# Side-chain swaps in a minibinder against a fungal ADF-H domain protein

Target, an ADF-H domain-containing protein from leotiomyceta: MQDIIVAEPPPPSHNPSQSNHQHQDDKTKLDMASESRLYTFSTSTTEKLRKFRLSTSRAKDPQAPIKQDQIDKKTLEISQADDETYTKVQDIADELPEHAPRFVLLSYPLTLASGRLSVPYVMLYYLPVTTNAEMRMLYAGAKELMRNTAEVNKIIEITEAEDLDDIEEKLKGDA

Starting minibinder, 63 residues: SKMTREERRKELERFFGRMKKEYVKEVKKSVVKFKSEEDLEKYVDNEKKYFKKKLSKNYLGEQ

In silico complex, binder last:
């Protein structure tokens, strides 16, 4: 049973109130802990993700925010990789590492063929072809958790920074 | 809030099942091609074996 687990990372102080769970005590924690105990998000990271999501829903100019997150392979903590929020796709393309994967959260103002403005909010699942099997498995295992935690409903898979040159086509291809 | 060691082991087994499904999809989409489904499955199972050993050591306290 590959259930949805509301994956708030457990805090070091073991405060169950941060889990935001229903209250069948041990059973609920076991269901929530199955994925969250494997990967962790600090309170700071969770708050940054929440603020990022809120900022994308209010973006009215054409330069909506972009950030990159990563998994620490030693601790399995998921956090913002560079403490930067970008506003141009070229800037994140220049900063993506050639040989390390990233989760990239991106909001992109897009004028559809109908003339309507759309601001899709997506995750780019960036895995360079040089990524080793361990890192590929770590990111594959966290993919759904990251989608749920960042509250995106669309994932675009890319393997190189140059894939961002076609981002508008990739965003429209899901319509 | 504390899981038993057996509960953590079961959590990892569910995780590896989900991870394998996603990883197989990624391998099939990669530029690396396999001669057969059997060769692909052996590759994935071998990589999963080493990853599982490392993860159990680092996060389940099995040293």
């Amino acid at each position: 049973m590959q259930d949805i687990i509301v994956a708030e990372p457990p805090p070091p102080s073991h405060n169950p109130s941060q889990s935001n769970h229903q209250h069948q005590d041990d059973k609920t924690k076991l269901d929530m802990a199955s994925e969250s105990r494997l990967y962790t998000f600090s309170t700071s990271t969770t708050e940054k993700l929440r603020k990022f999501r809120l900022s994308t829903s209010r973006a009215k100019d054409p330069q909506a925010p972009i950030k990159q997150d990563q998994i620490d392979k030693k601790t399995l903590e998921i956090s913002q990789a560079d403490d930067e929020t970008y506003t141009k796709v070229q800037d994140i393309a220049d900063e993506l590492p050639e040989h390390a994967p990233r989760f990239v959260l991106l909001s992109y103002p897009l004028t559809l063929a109908s003339g309507r403005l759309s601001v899709p909010y997506v995750m780019l699942y960036y895995l360079p072809v040089t990524t080793n099997a361990e890192m590929r498995m770590l990111y594959a295992g966290a993919k759904e958790l990251m989608r749920n935690t960042a509250e995106v409903n669309k994932i675009i898979e890319i393997t190189e920074a140059e894939d961002l040159d076609d981002i508008e086509e990739k965003l429209k291809g899901d319509a | 809030s504390k899981m038993t060691r057996e509960e953590r082991r079961k959590e990892l087994e569910r995780f590896f099942g989900r991870m394998k499904k996603e990883y197989v999809k990624e391998v099939k989409k990669s530029v690396v091609k396999f001669k057969s489904e059997e060769d692909l499955e052996k590759y994935v199972d071998n990589e999963k074996k080493y990853f599982k050993k490392k993860l159990s050591k680092n996060y389940l306290g099995e040293q």

The site comprised a target helix bearing A133 to K143, the helix and loop running from S34 to Y39, the segment from K73 to L76, and strand residues Y125, L127 and E157. All structures and binding outcomes described here came from computation, not measurement.

The binder had two helices, and the starting design could not be placed reliably on the target. Each variant was compared with the parent sequence, meaning the best design up to that point. Swaps always refer to the binder.

## F15I, E22Q and E47R

This variant was predicted to weaken binding. It shrank a hydrophobic side chain and removed a charge in the first helix, and reversed a charge in the second. Neither design had a reliable pose, so contacts could not explain the result.

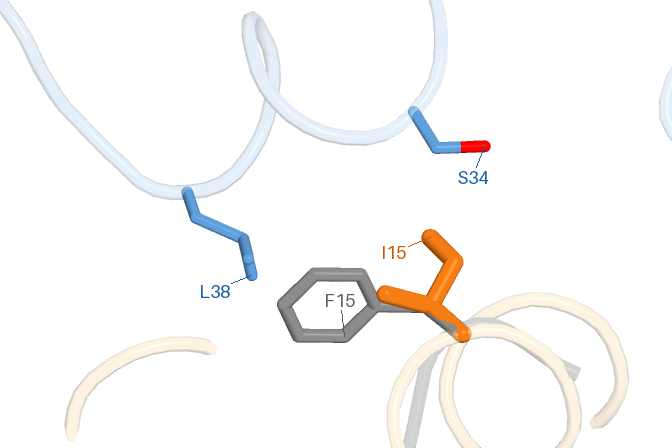
F15I near target S34 and L38, with the old binder laid onto the new pose; in close-ups, old side chains are gray, new ones orange and target residues blue. Throughout, dashed lines are the polar contacts of just the one model drawn; the text follows the consensus of the predictions, so the two can differ.

## V32L

Lengthening this loop side chain was predicted to be beneficial, and the variant became the parent sequence. The binder could now be placed on the target, although L32 made no consistent contact with it. Any effect was presumably indirect, perhaps through the binder's own packing.

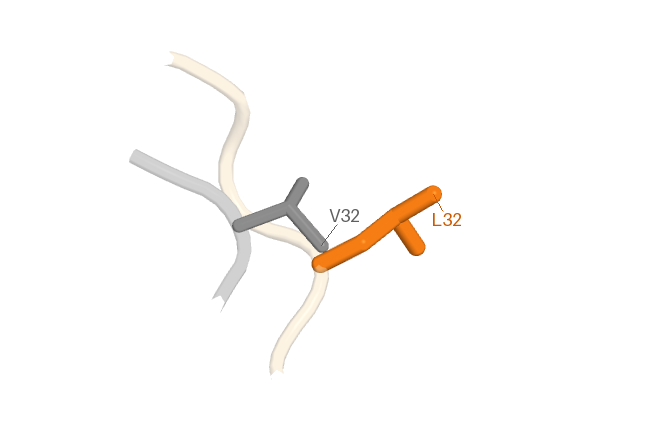
V32L, with no target residue near enough to be drawn.

## R18A, E26R and E47D

The model rated this variant much less likely to bind, and it had no dependable pose. In the parent sequence, E26 had lain against target L127 and formed a salt bridge with target R136, though it also sat near the acidic target E157. Arginine would turn that salt bridge into a repulsion, a plausible cause of the loss. R18 and E47 had contributed little or no contact.

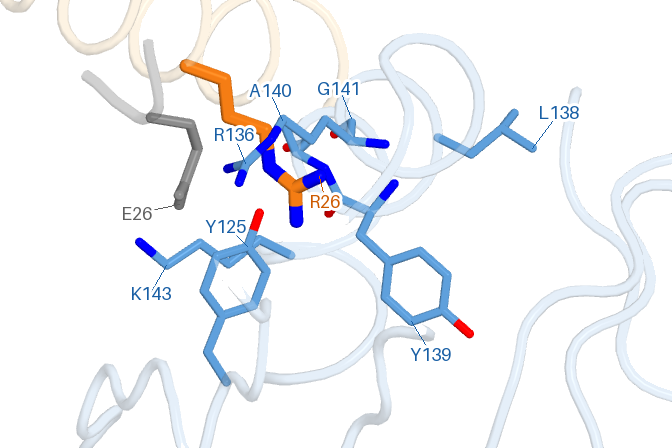
E26R, with the variant laid onto the earlier pose, among target residues including Y125, R136 and K143.

## R14N, K48M and K54R

Together these swaps were computed to be favorable, and all were carried forward. In the second helix, K48 had only grazed target M137, whereas M48 packed against it, as suits an uncharged, flexible chain beside a nonpolar partner. R54 kept the lysine's salt bridge to target E134 but not its packing, and position 14 remained marginal to target S34.

The pose shifted, bringing binder M19 onto target L138, taking binder F15 off target G141, and switching the salt bridge of binder E26 from target R136 to K143. No single swap could be credited.

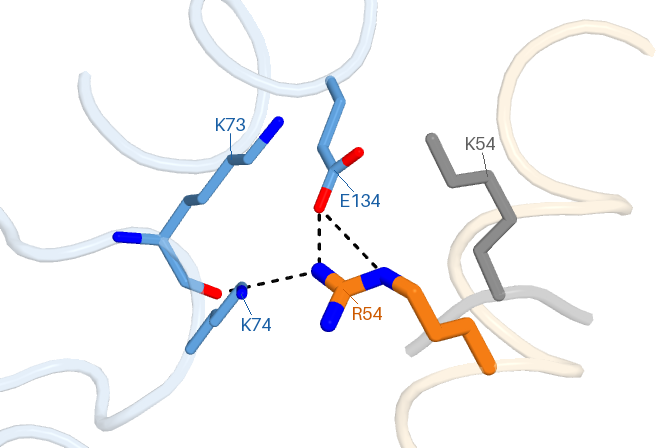
K54R beside target K73, K74 and E134.

## E47H and F51W

This pair was predicted to weaken binding substantially. W51 lay against target E134, M137 and L138, as F51 had, and position 47 stayed peripheral. However, the binder moved, losing contacts that included its M19 with target L138 and its E26 with target K143. The larger indole ring may have pushed it out of register.

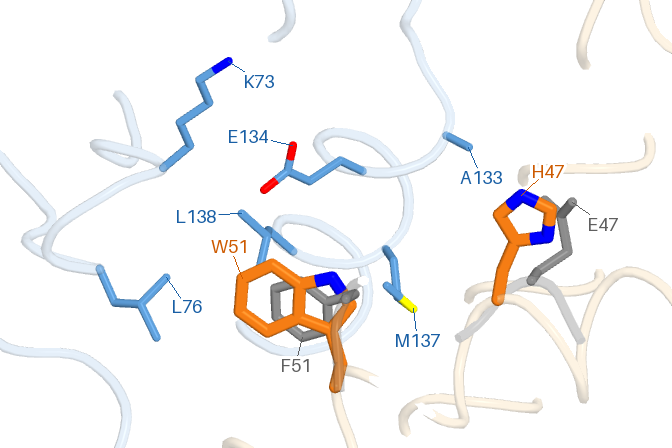
F51W and E47H with target residues including A133, E134, M137 and L138.

## M3F, F15Y and L55E

These swaps were predicted to be strongly deleterious. In a shifted pose, Y15 kept target L38 but traded target Y39 for E35 and G141. L55 had rested on target L76, whereas E55 lay against target L38, and loop position 3 moved from target R37 to L30. Adding a hydroxyl and a carboxylate where nonpolar groups had packed probably carried a desolvation cost.

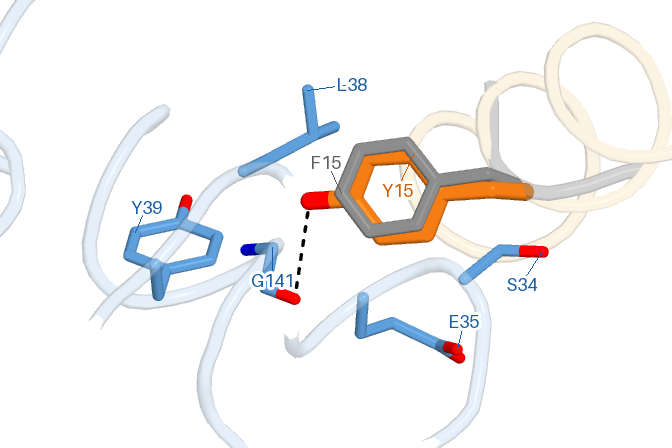
F15Y near target E35, L38, Y39 and G141, with the old binder laid onto the new pose.

## M19F and M48L

Although both swaps preserved hydrophobicity, the variant was far less likely to bind, by the model, and could not be placed reliably. Both methionines had packed on target M137, and M19 also on target L138. A rigid ring and a branched chain may have fitted this surface less readily than two flexible, unbranched chains.

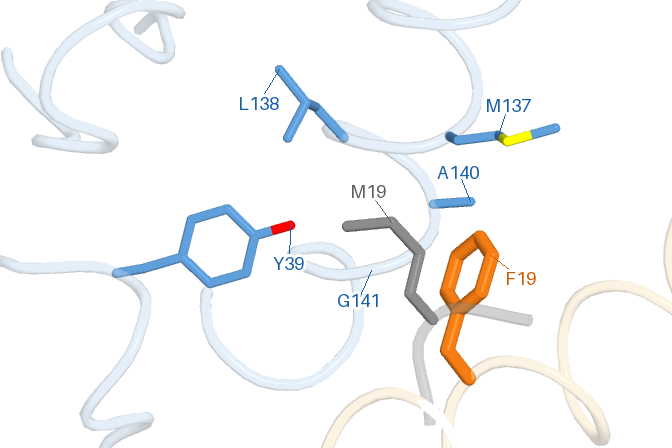
M19F near target Y39, M137, L138, A140 and G141.

## K10E and M48I

This combination was computed to be unfavorable. Position 10 had no consistent target contact with either charge, while the shorter, β-branched I48 only brushed target M137. The binder shifted and again lost the contacts of its M19 with target L138 and its E26 with target K143. Reach at position 48 therefore appeared to matter, although K10E could also have contributed.

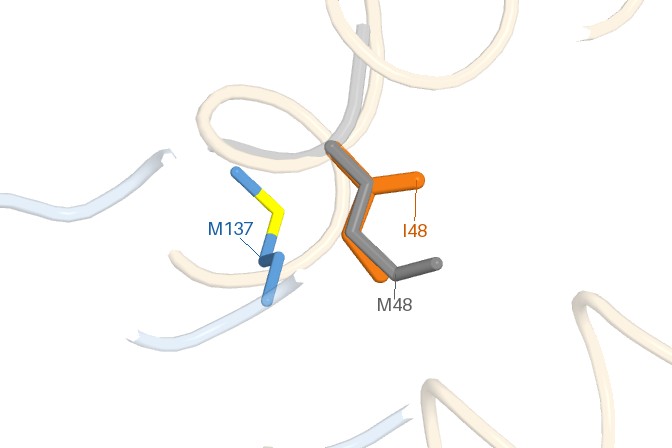
M48I and target M137, with the old binder laid onto the new pose.

## F15M, M19W and F51R

The three swaps were predicted to weaken binding. W19 spread over target L38, M137, A140 and G141 and hydrogen-bonded to the M137 backbone. R51 kept its packing on target M137 and L138 and formed a salt bridge with target E134.

These gains came with a displaced pose. M15 left target L38 and Y39 for S34 and E35, and binder E26 and R54 lost their salt bridges. The new interactions apparently did not compensate for the old ones.

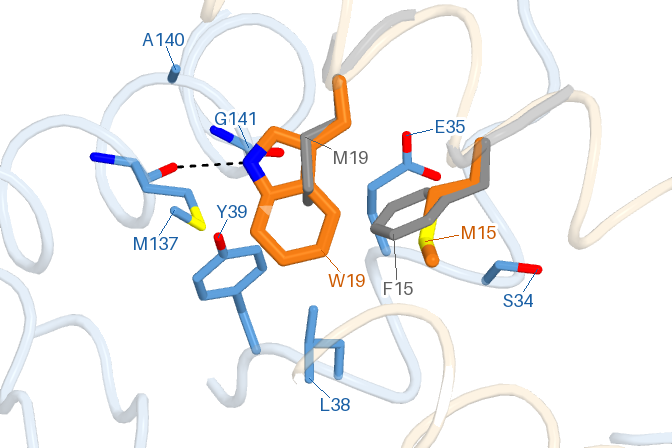
M19W and F15M near target residues including S34, E35, L38 and M137, with the old binder laid onto the new pose.

## F15K and E22D

This variant was predicted to be highly deleterious, and no reliable pose remained. F15 had packed against target L38 and Y39, a nonpolar setting poorly suited to lysine's charge. Aspartate also shortened the side chain at position 22, which had rested on target A140. Either change could have undermined the first helix's contacts.

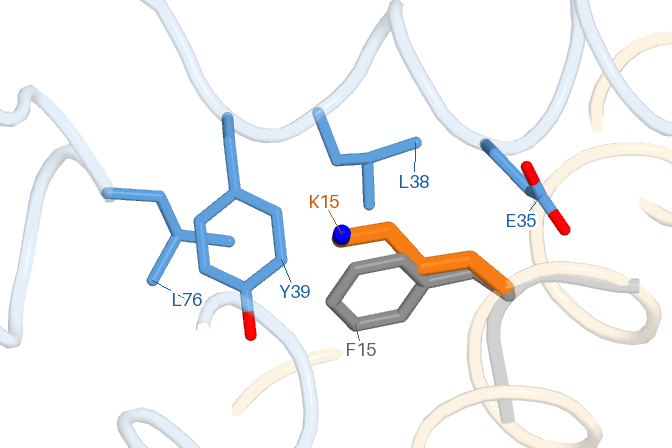
F15K near target E35, L38, Y39 and L76, with the variant laid onto the earlier pose.

## V31P

This loop swap was predicted to be neutral and was not retained. Neither residue made a consistent target contact, and the loop seemed to tolerate proline. A new hydrogen bond from binder R18 to the backbone of target E35 brought no evident advantage.

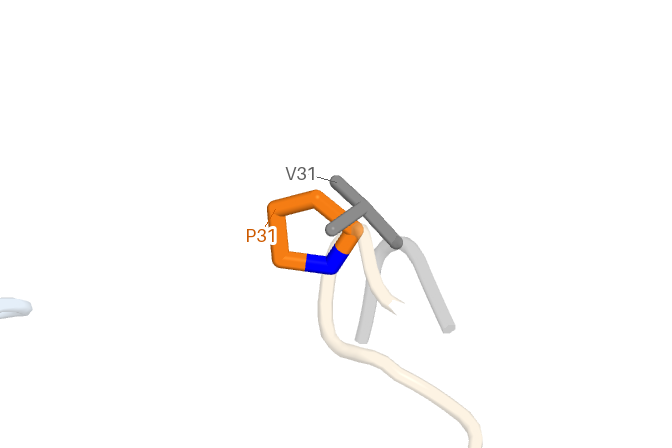
V31P, with no target residue within drawing distance.

## R18G and N58Q

The pair was predicted to strengthen binding and entered the parent sequence. N58 had made no consistent contact, but glutamine, one methylene longer, hydrogen-bonded to the backbone of target K74. That bond may have secured the end of the second helix. Meanwhile, glycine gave up the packing and salt bridge of R18 with target E35, and binder M3 left target R37, so neither interaction appeared essential.

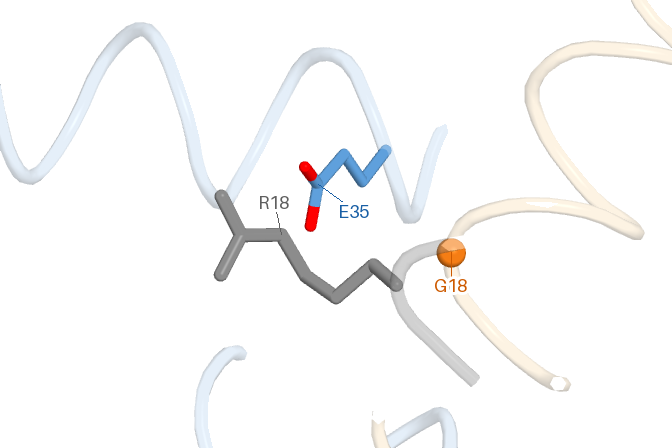
R18G beside target E35.

## N14E, M19K and E47K

By the model, this variant was much less likely to bind, and its pose became uncertain. N14 and E47 had been at the fringe of the interface, but M19 had packed on target M137 and L138. Placing a charge against that hydrophobic pair was the likeliest problem, though E14 might also have been repelled by target E35.

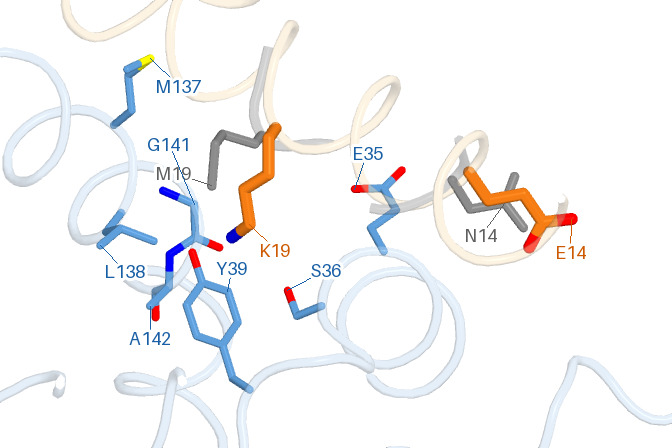
M19K and N14E near target residues including E35, M137 and L138, with the variant laid onto the earlier pose.

## K21M and R54I

These swaps were computed to be markedly unfavorable. R54 had formed a salt bridge with target E134 and a hydrogen bond to the backbone of target K73. Isoleucine could make neither and lost contact, while M21 lost the lysine's slight contact with target E35. The pose shifted, pulling binder F15 off target L76 and binder M19 off target L138, which suggested that R54 had helped hold the binder in position.

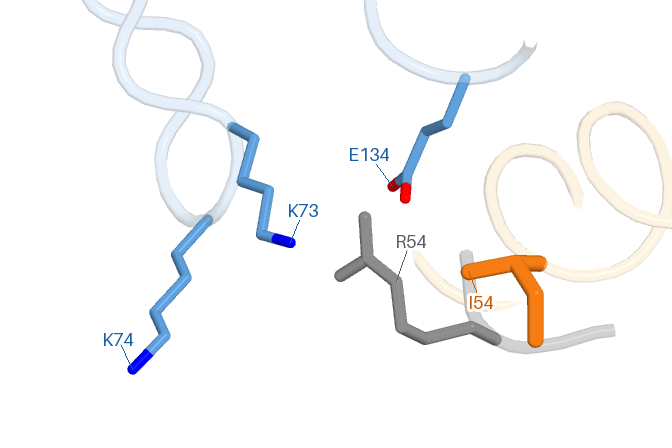
R54I beside target K73, K74 and E134.

## E11I, F51L and Q58K

This variant was predicted to be beneficial and became the parent sequence. I11 still packed on target R37, without the glutamate's salt bridge to it or its contact with target L38. L51 reached target E134, M137 and L138 with less bulk than phenylalanine, and K58 preserved the hydrogen bond to the target K74 backbone.

Binder F15 also gained target S36, and binder E26 was no longer close to the like-charged target E157. The smaller residue at position 51 may have let the helices seat better, but its effect was not isolated.

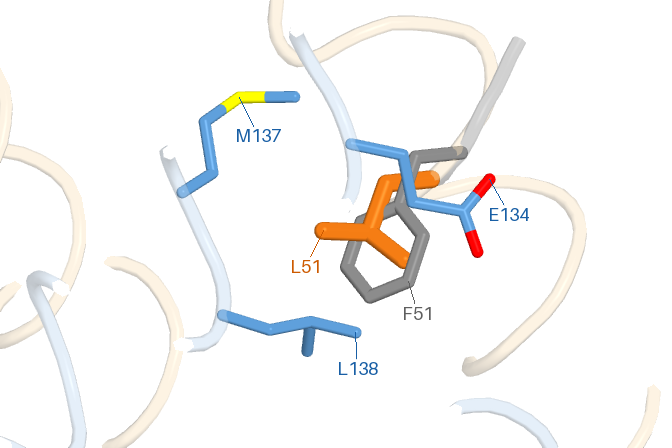
F51L against target E134, M137 and L138.

## R8M, I11R and E26R

These swaps were predicted to weaken binding greatly. E26 had packed on target Y125 and A140, hydrogen-bonded to Y125 and formed a salt bridge with target K143. The variant adopted a different pose, with R26 bonded to the backbone of target R37 and L38, R11 on target A133, and M8 grazing target M137. In the former pose, the new arginines would have faced target K143 and R37, so repulsion plausibly drove the rearrangement.

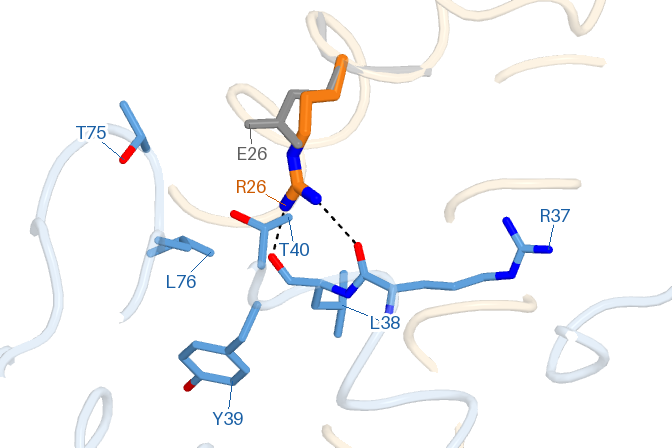
E26R near target residues including R37, L38 and T40, with the old binder laid onto the new pose.

## E47Q, L51F and E62D

This variant was computed to be strongly unfavorable. Q47 remained peripheral, and loop position 62 had no consistent contact. F51 met the same target residues as leucine, but the binder shifted, its F15 losing target S36 and L76 and its M19 losing target L138. This was consistent with a preference for less bulk at position 51, although a role for E47Q could not be excluded.

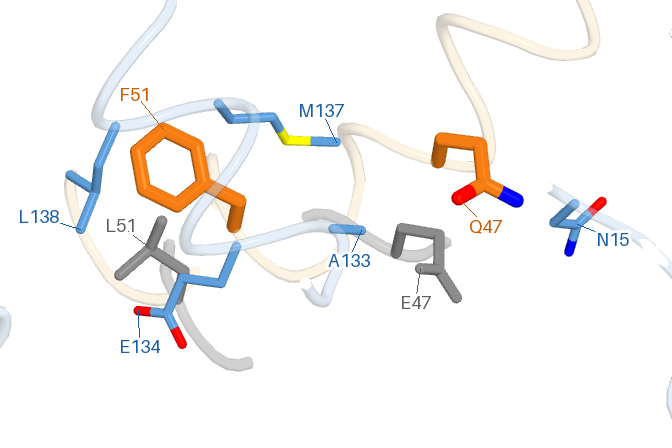
L51F and E47Q near target residues including A133, E134, M137 and L138.

## The final design

The best design carried E11I, R14N, R18G, V32L, K48M, F51L, K54R and N58K. It had a confidently modelled interface and was predicted to be far more likely to bind than the starting design.

Final sequence: SKMTREERRKILENFFGGMKKEYVKEVKKSVLKFKSEEDLEKYVDNEMKYLKKRLSKKYLGEQ

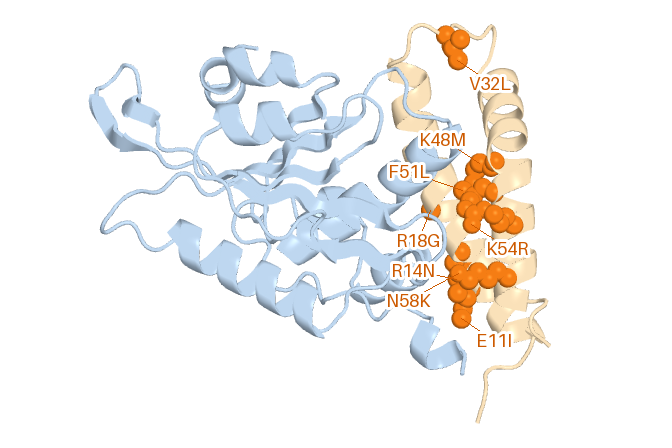
The final complex, with the target pale blue, the binder pale orange and side chains that differ from the start as orange spheres.

## What the predictions favored at this site

The predictions favored a closely fitted nonpolar center. Target M137 was covered by binder M19, Y23, M48 and L51, with M19 and L51 also reaching target L138. Flexible methionines were preferred at positions 19 and 48, and leucine over aromatic rings at 51. Binder F15 packed on target S36, L38, Y39 and L76, flanked by binder L55 on target L76 and binder Y59 on target L38.

Around this center, the favored binder residues were an acid at 26 for target Y125 and K143, a long basic side chain at 54 for target E134 and the K73 backbone, and a long hydrogen-bond donor at 58 for the target K74 backbone. Leucine at loop position 32 was beneficial in the model without consistent target contact.

The predictions disfavored charges at binder positions 15, 19, 51 and 55, arginine at 26, branched side chains at 48 and loss of the basic group at 54. Every variant that replaced E47 also fared worse, although its contacts did not explain why. Because these changes all came in combinations, their individual effects remained inferences.